A binder for this site on the HPt domain-containing protein from Symbiodiniaceae had to satisfy two kinds of chemistry at once. The helical surface combined phenylalanines, which favor being covered from water, and small glycine and serine residues, which allow close approach, with amides and charged groups that are costly to bury without a partner. Nothing reported here came from a binding experiment: every structure and every effect was a computed prediction.

The target sequence was: MPDPGQCEPALRHMDWTRAMGNHQREEQLRAFLAEYPADLRRKVQEMEQALLNKDFNRLQEAAQQVMGSSSFVAAMQLHDLAMQLEEAIDLETGSIPEKTQKVVEEAQELEKELIQAGFVHKDEPSRSQSNSKACCNVS

The starting design, an 83-residue minibinder, was: MKIKVYIFDNASGNIYALIDKEKYVLTFKFDKDGNVVEVNSNSEELAELFVEFASEELKKAKSYKERKKILKKIFEKVLEKLK

A model of the two together, with the target as the first chain:
Amino acid sequence: MPDPGQCEPALRHMDWTRAMGNHQREEQLRAFLAEYPADLRRKVQEMEQALLNKDFNRLQEAAQQVMGSSSFVAAMQLHDLAMQLEEAIDLETGSIPEKTQKVVEEAQELEKELIQAGFVHKDEPSRSQSNSKACCNVS
Amino acid sequence: MKIKVYIFDNASGNIYALIDKEKYVLTFKFDKDGNVVEVNSNSEELAELFVEFASEELKKAKSYKERKKILKKIFEKVLEKLK
């Protein structure tokens, strides 16, 4: 009967419960997530530019930032891919373009999911107002 | 003991530091003069030690790598005091 996950966002690329443990307040997490998809896109574009310019220091810095922000929101697939890319740069392996693309693709899926879940621009005045718990009961 | 520190920022100018696989989370913001103007953490003691210890050195940091090194050193000292 009680399923705490029923009212939480159903996210495939992010663990909401784990992310809430990092923020202590849902308001803080939601404020972060409102900006996060755009910030993630900007960092991924930086990675693509760095790869085109063969600027592996800049690519590594972008990967490290993606590692941190993805850990903060508990996007563990993205975190693991960014960590693998960062490690590949550090060890100077030959898999850097492929690993960069995996980070880009996972970041795109996470961005799409967060936008579709309404964290960025989805705002219905009557439904998102005083009781989001009541909204969870409607389905 | 290996200490992992992740640092990232956002467009609002907030800087986040995650220490030891999210066991400790520190959020802070620099003003235009390099002073730390906002500190939040899941550990009040970490936030207090960070403010006491880090403001001058973090002000001098010019890169992500330098900030990461400074935060790692601070956390190592905090571990000894939290013992």

In the starting model, the binder laid a sheet against the target's helices. On its first strand, F8 sat among target F32, Q65, G68, S69 and F72, Y6 rested on target G68 and S71, and D9 formed a salt bridge with target K43. Binder Y16, L18 and V25, from the next two strands, gathered around target F72, while Y64 on the binder's second helix met target Q64 and Q65. Each step applied one or more swaps to the working design, the best sequence found up to that point, and was judged against it. Swaps always refer to binder residues.

The first step, K4→I + F8→Y, scored below the starting design. K4 had made no lasting contact, whereas F8 had occupied a hollow bordered by target F32 and F72. The variant could not be placed reliably on the target. Burying a new hydroxyl may have been costly, but its effect could not be separated from the swap at position 4.

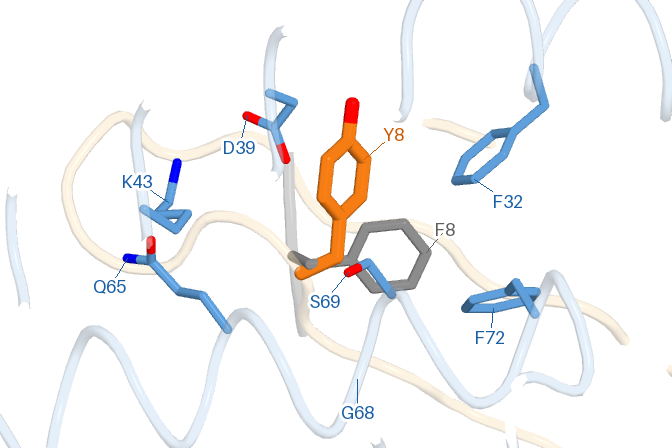
The F8→Y swap, with the old side chain in gray, the new one in orange, and target residues including F32, G68 and F72 in blue. These views use one predicted model apiece and draw its polar contacts as dashes; a bond that most other predictions lack is treated as absent in the text.

S63→T scored about level with the starting design and was not retained. Neither serine nor threonine at this loop position engaged the target consistently, so the added methyl group presumably had little to act on.

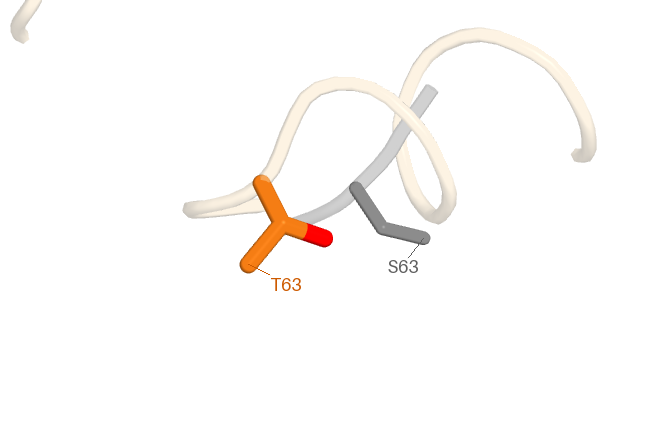
The S63→T swap, with the old binder laid onto the new pose and no target residue near enough to draw.

Y6→A + A11→N + K68→H was predicted to bind worse. Y6 had covered target G68 and S71 and hydrogen-bonded to H79, the loop residue A11 had shared a backbone hydrogen bond with target D39, and binder K68 had only grazed target Q64. No dependable pose emerged. Removing the tyrosine ring was a plausible cause, though the other swaps may have contributed.

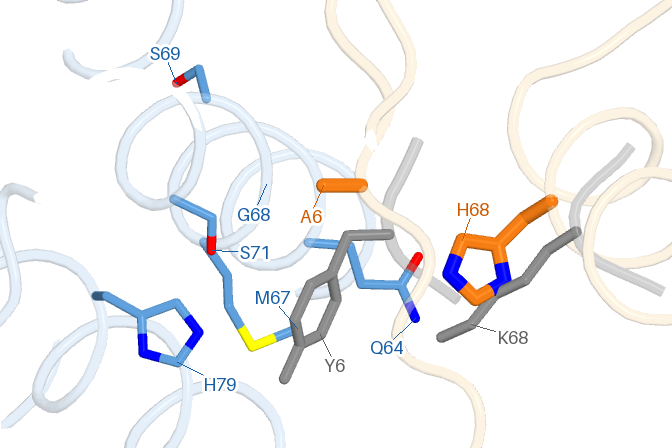
Y6→A and K68→H beside target Q64, G68, S71 and H79.

The combination F8→L + S12→M + N42→D also scored below the starting design. It replaced the central ring, a loop serine hydrogen-bonded to target E35, and an asparagine at the fringe of target Q24. Lost packing or lost hydrogen bonding could each have mattered, but the new complex was too uncertain to tell.

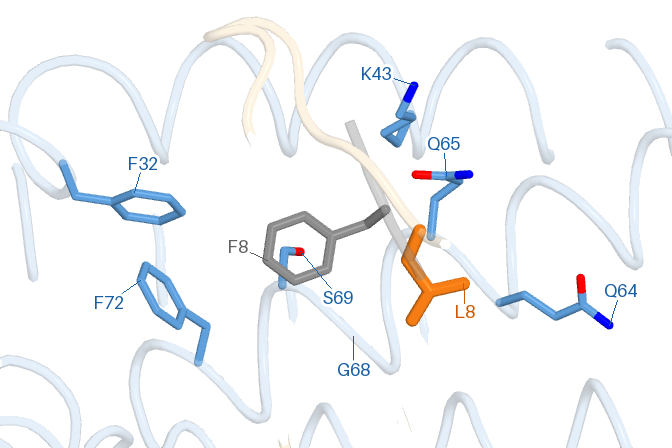
F8→L among target F32, Q65, G68, S69 and F72.

With Y6→F + L18→A + E22→D, the binder was predicted to bind worse. These swaps removed the hydroxyl that had reached target H79, cut back the leucine lying on target S71 and F72, and shortened a loop glutamate that had touched target N22 and hydrogen-bonded to S71. The variant had no trustworthy pose, perhaps because this edge of the interface had been thinned in several places at once.

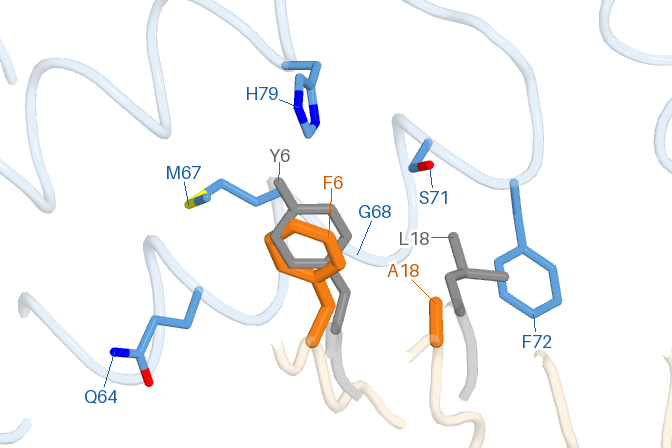
Y6→F and L18→A near target G68, S71, F72 and H79.

F8→M, made alone, scored below the starting design. The phenylalanine's contacts, from target F32 across G68 and S69 to F72, gave way to an ill-defined complex. Because methionine is also nonpolar, the result suggested that the hollow favored the flat, rigid shape of a ring over a flexible chain.

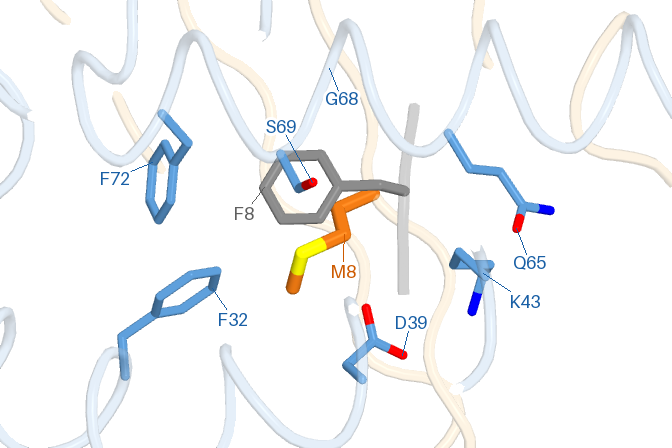
F8→M with target F32, Q65, G68, S69 and F72.

N10→S + D20→K + V78→A scored above the starting design and became the working design. On the first strand, N10 had only brushed target E35, D39 and R42, whereas S10 hydrogen-bonded to E35. On the second, K20 just reached target N22, where D20 had made no regular contact, and helix position 78 remained out of the interface. Binder V25 also gained packing against target N22, and binder E38 against target Q28. A better fit around the rim may have helped, but no single swap could be credited.

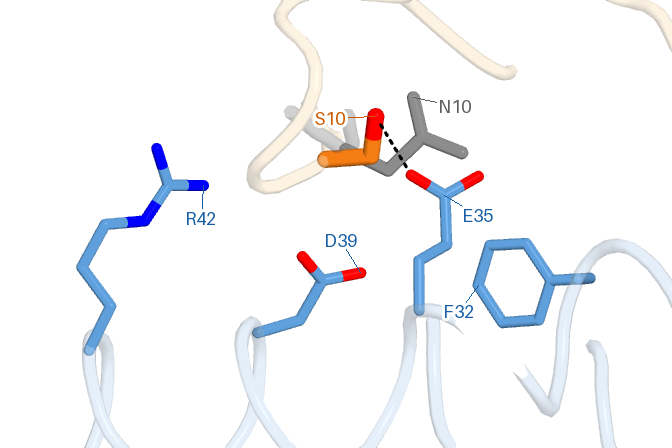
N10→S beside target F32, E35, D39 and R42.

Y16→M + L18→V was predicted to bind worse than the new working design. Both second-strand residues had lain against target F72, with Y16 extending to target F32 and L18 to target S71. The smaller pair may have covered this aromatic patch poorly, although no reliable pose was available to confirm it.

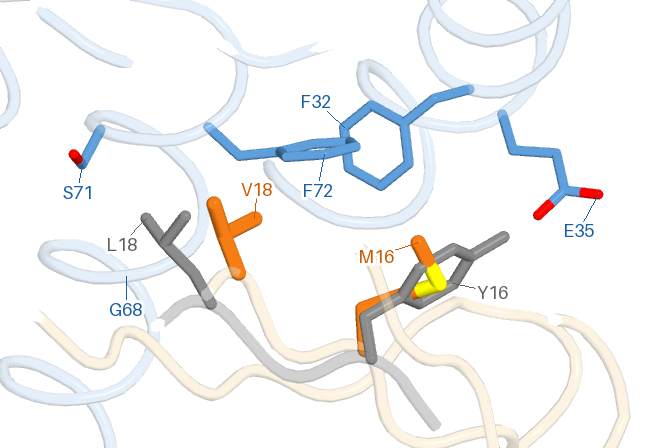
Y16→M and L18→V near target F32, S71 and F72.

The step I7→V + F8→L scored below the working design. I7 had made only glancing contact with target Q65, while F8 had filled the hollow beside it. The variant's placement was uncertain, and the loss of the ring seemed the likelier cause, though this step did not isolate it.

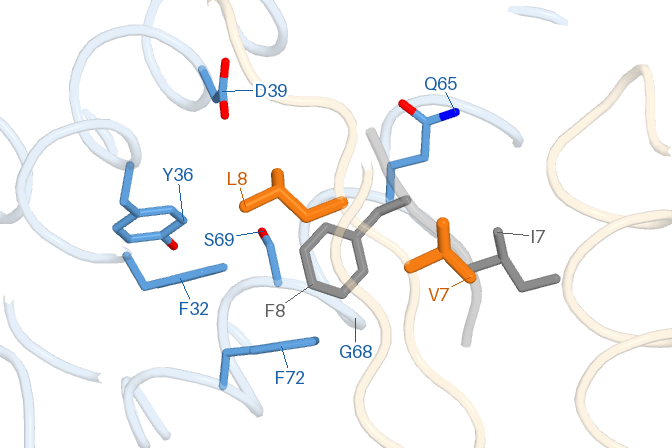
I7→V and F8→L with target F32, Y36, Q65 and F72.

Y16→H was predicted to bind better and was carried forward. Tyrosine had spanned target F32 and F72, whereas the smaller histidine ring met only F72. Binder D9 exchanged its salt bridges with target R42 and K43 for backbone hydrogen bonds with K43 and Q65 and packing against Q65, and binder Y6 drew away from target G68. A compact ring may have let the sheet settle differently, with the new backbone bonds outweighing exposed ion pairs, which water tends to weaken.

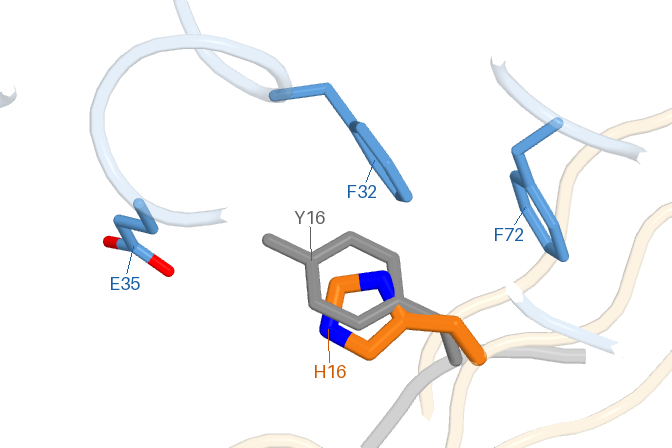
Y16→H beside target F32, E35 and F72.

D9→E + T27→I scored above the working design, and both swaps were kept. E9 preserved the backbone bonds with target K43 and Q65 but no longer packed against Q65. On the third strand, T27 had scarcely reached target N22, whereas I27 lay against target H23 and F72. Added hydrophobic cover for F72 was the more natural explanation, although the isoleucine was not tested alone.

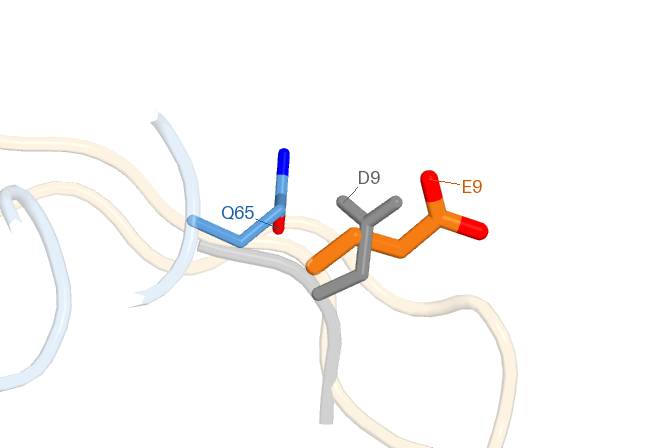
D9→E next to target Q65.

F8→Y + L18→I scored far below the working design. I18 kept the leucine's contacts with target N22 and F72. Y8 stayed against target F32 and S69 but left Q65, G68 and F72, instead touching and hydrogen-bonding to D39, and binder E9 lost its backbone bond with target K43. The hydroxyl appeared to have found a polar partner at the expense of the ring's fit, though a contribution from I18 could not be excluded.

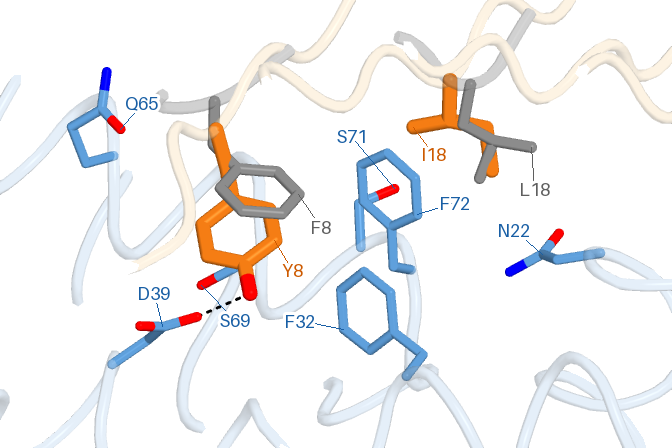
F8→Y and L18→I among target N22, F32, D39, S69 and F72.

E9→S + V36→I + V37→F was predicted to bind better and supplied the next working design. S9 made the same backbone bonds with target K43 and Q65 as the glutamate had. Positions 36 and 37, on the binder's fourth strand, had no persistent target contact before or after. The contacts therefore did not explain the gain.

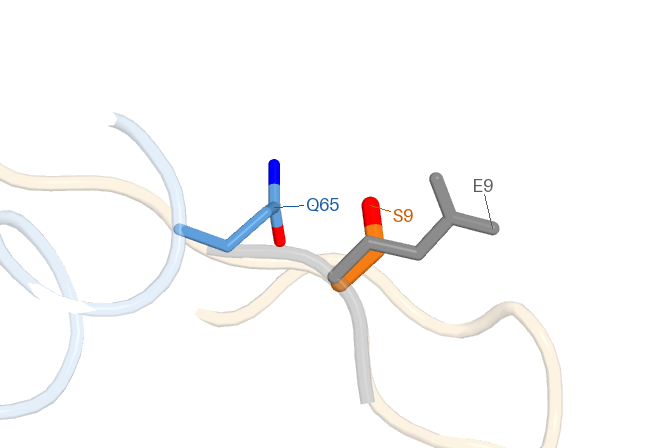
E9→S next to target Q65.

The reversal S9→E scored about the same as the working design, so serine stayed. The backbone bonds with target K43 and Q65 persisted, while binder N40 gained contact with target Q28 and F8 lost contact with target G68. This tolerance fitted an interaction made through the main chain, and implied that the preceding gain owed more to the fourth-strand pair.

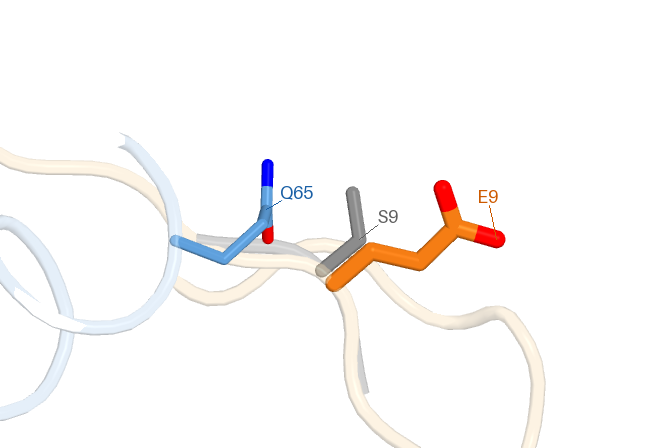
S9→E next to target Q65.

Y6→K was predicted to bind far worse. Lysine rested on target S71 just as tyrosine had, and binder L18 even gained contact with that serine, so the contacts alone did not account for the drop. Possibly a broad ring covered this part of the helix better than a flexible, charged chain, a reading consistent with the earlier alanine variant.

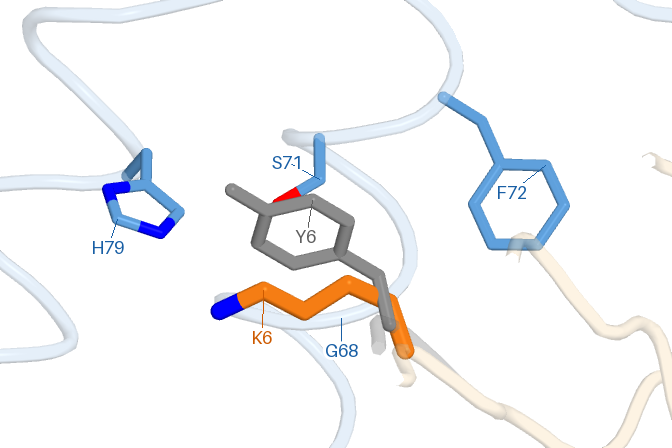
Y6→K near target G68, S71, F72 and H79.

The pair F8→Y + Y64→F scored far below the working design. F64 retained the tyrosine's packing against target Q64. Y8 kept most of the phenylalanine's neighbors but lost target G68, and binder S9 lost its backbone bond with target K43. New contacts from binder A11, H16 and N40 to target D39, F32 and Q28, respectively, did not compensate. The K43 bond had also vanished with F8→Y + L18→I, which suggested that the hydroxyl disturbed the seating of the strand.

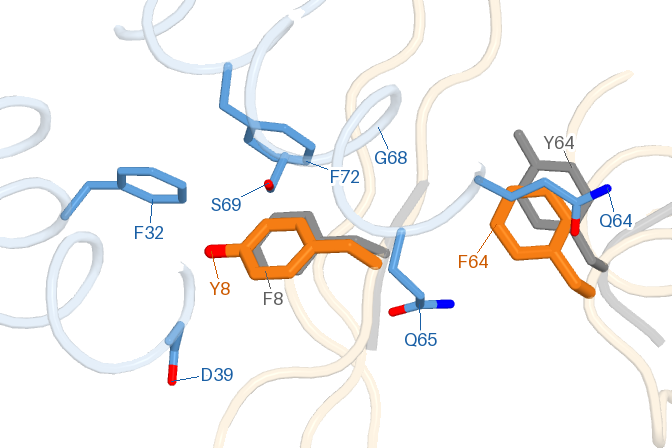
F8→Y and Y64→F with target F32, Q64, Q65, G68 and F72.

With Y64→H, the design was predicted to bind worse. This helix residue gave up packing against target Q64 for a hydrogen bond to target Q65, and binder A11 came against target R42. The new bond, which had to compete with water, was probably worth less than the larger ring's packing.

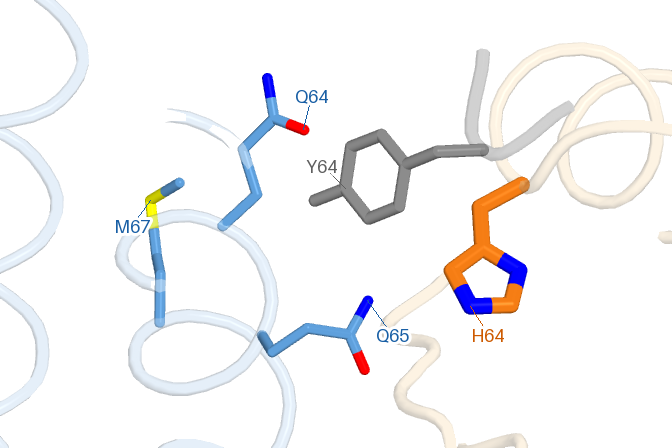
Y64→H beside target Q64, Q65 and M67.

F8→L, now on its own, scored far below the working design. Phenylalanine had contacted target F32, Q65, G68, S69 and F72, while the leucine variant found no convincing pose. Here the loss belonged to position 8 alone, supporting the inference that a branched aliphatic group could not substitute for the flat ring.

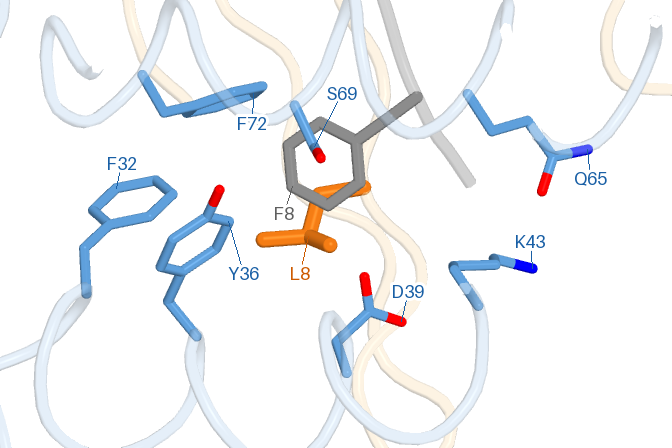
F8→L among target F32, Y36, Q65, S69 and F72.

The best design overall was thus the one produced by E9→S + V36→I + V37→F. Relative to the start it carried D9→S + N10→S + Y16→H + D20→K + T27→I + V36→I + V37→F + V78→A. It was predicted to bind far better than the starting design, and its interface was modelled with confidence.

Its sequence was: MKIKVYIFSSASGNIHALIKKEKYVLIFKFDKDGNIFEVNSNSEELAELFVEFASEELKKAKSYKERKKILKKIFEKALEKLK

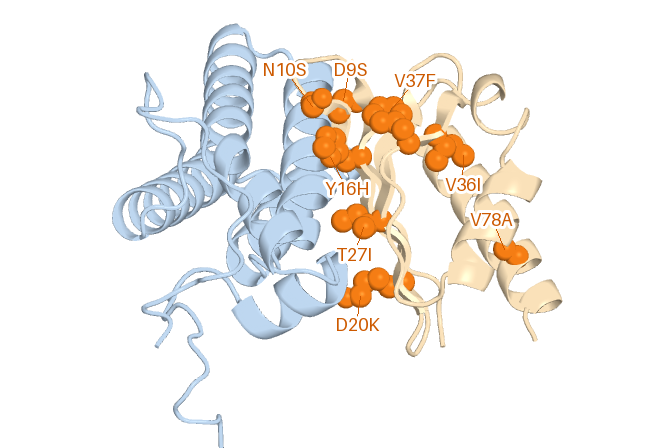
The whole final complex, with the target in pale blue, the binder in pale orange, and side chains that differ from the start as orange spheres.

Above all, the predictions favored a phenylalanine at binder position 8, seated over target G68 and S69 among F32, Q65 and F72. They preferred tyrosine at position 6, against target S71, and at position 64, against target Q64. Around target F72 they favored a compact histidine at 16, accompanied by leucine at 18 and isoleucine at 27, although the evidence for those two came from combined swaps. Position 9 supplied backbone hydrogen bonds with target K43 and Q65 and accepted serine or glutamate about equally. At the rim, binder V25 packed against target N22, while binder K20 and N40 hydrogen-bonded to target N22 and Q28, respectively.

The predictions disfavored methionine or leucine at position 8, every combination that put tyrosine there, lysine at 6, histidine at 64, and the combinations that shrank L18. They also argued against trading a well-seated ring for a side-chain hydrogen bond, and favored keeping the aromatic packing and the neighboring backbone bonds intact together.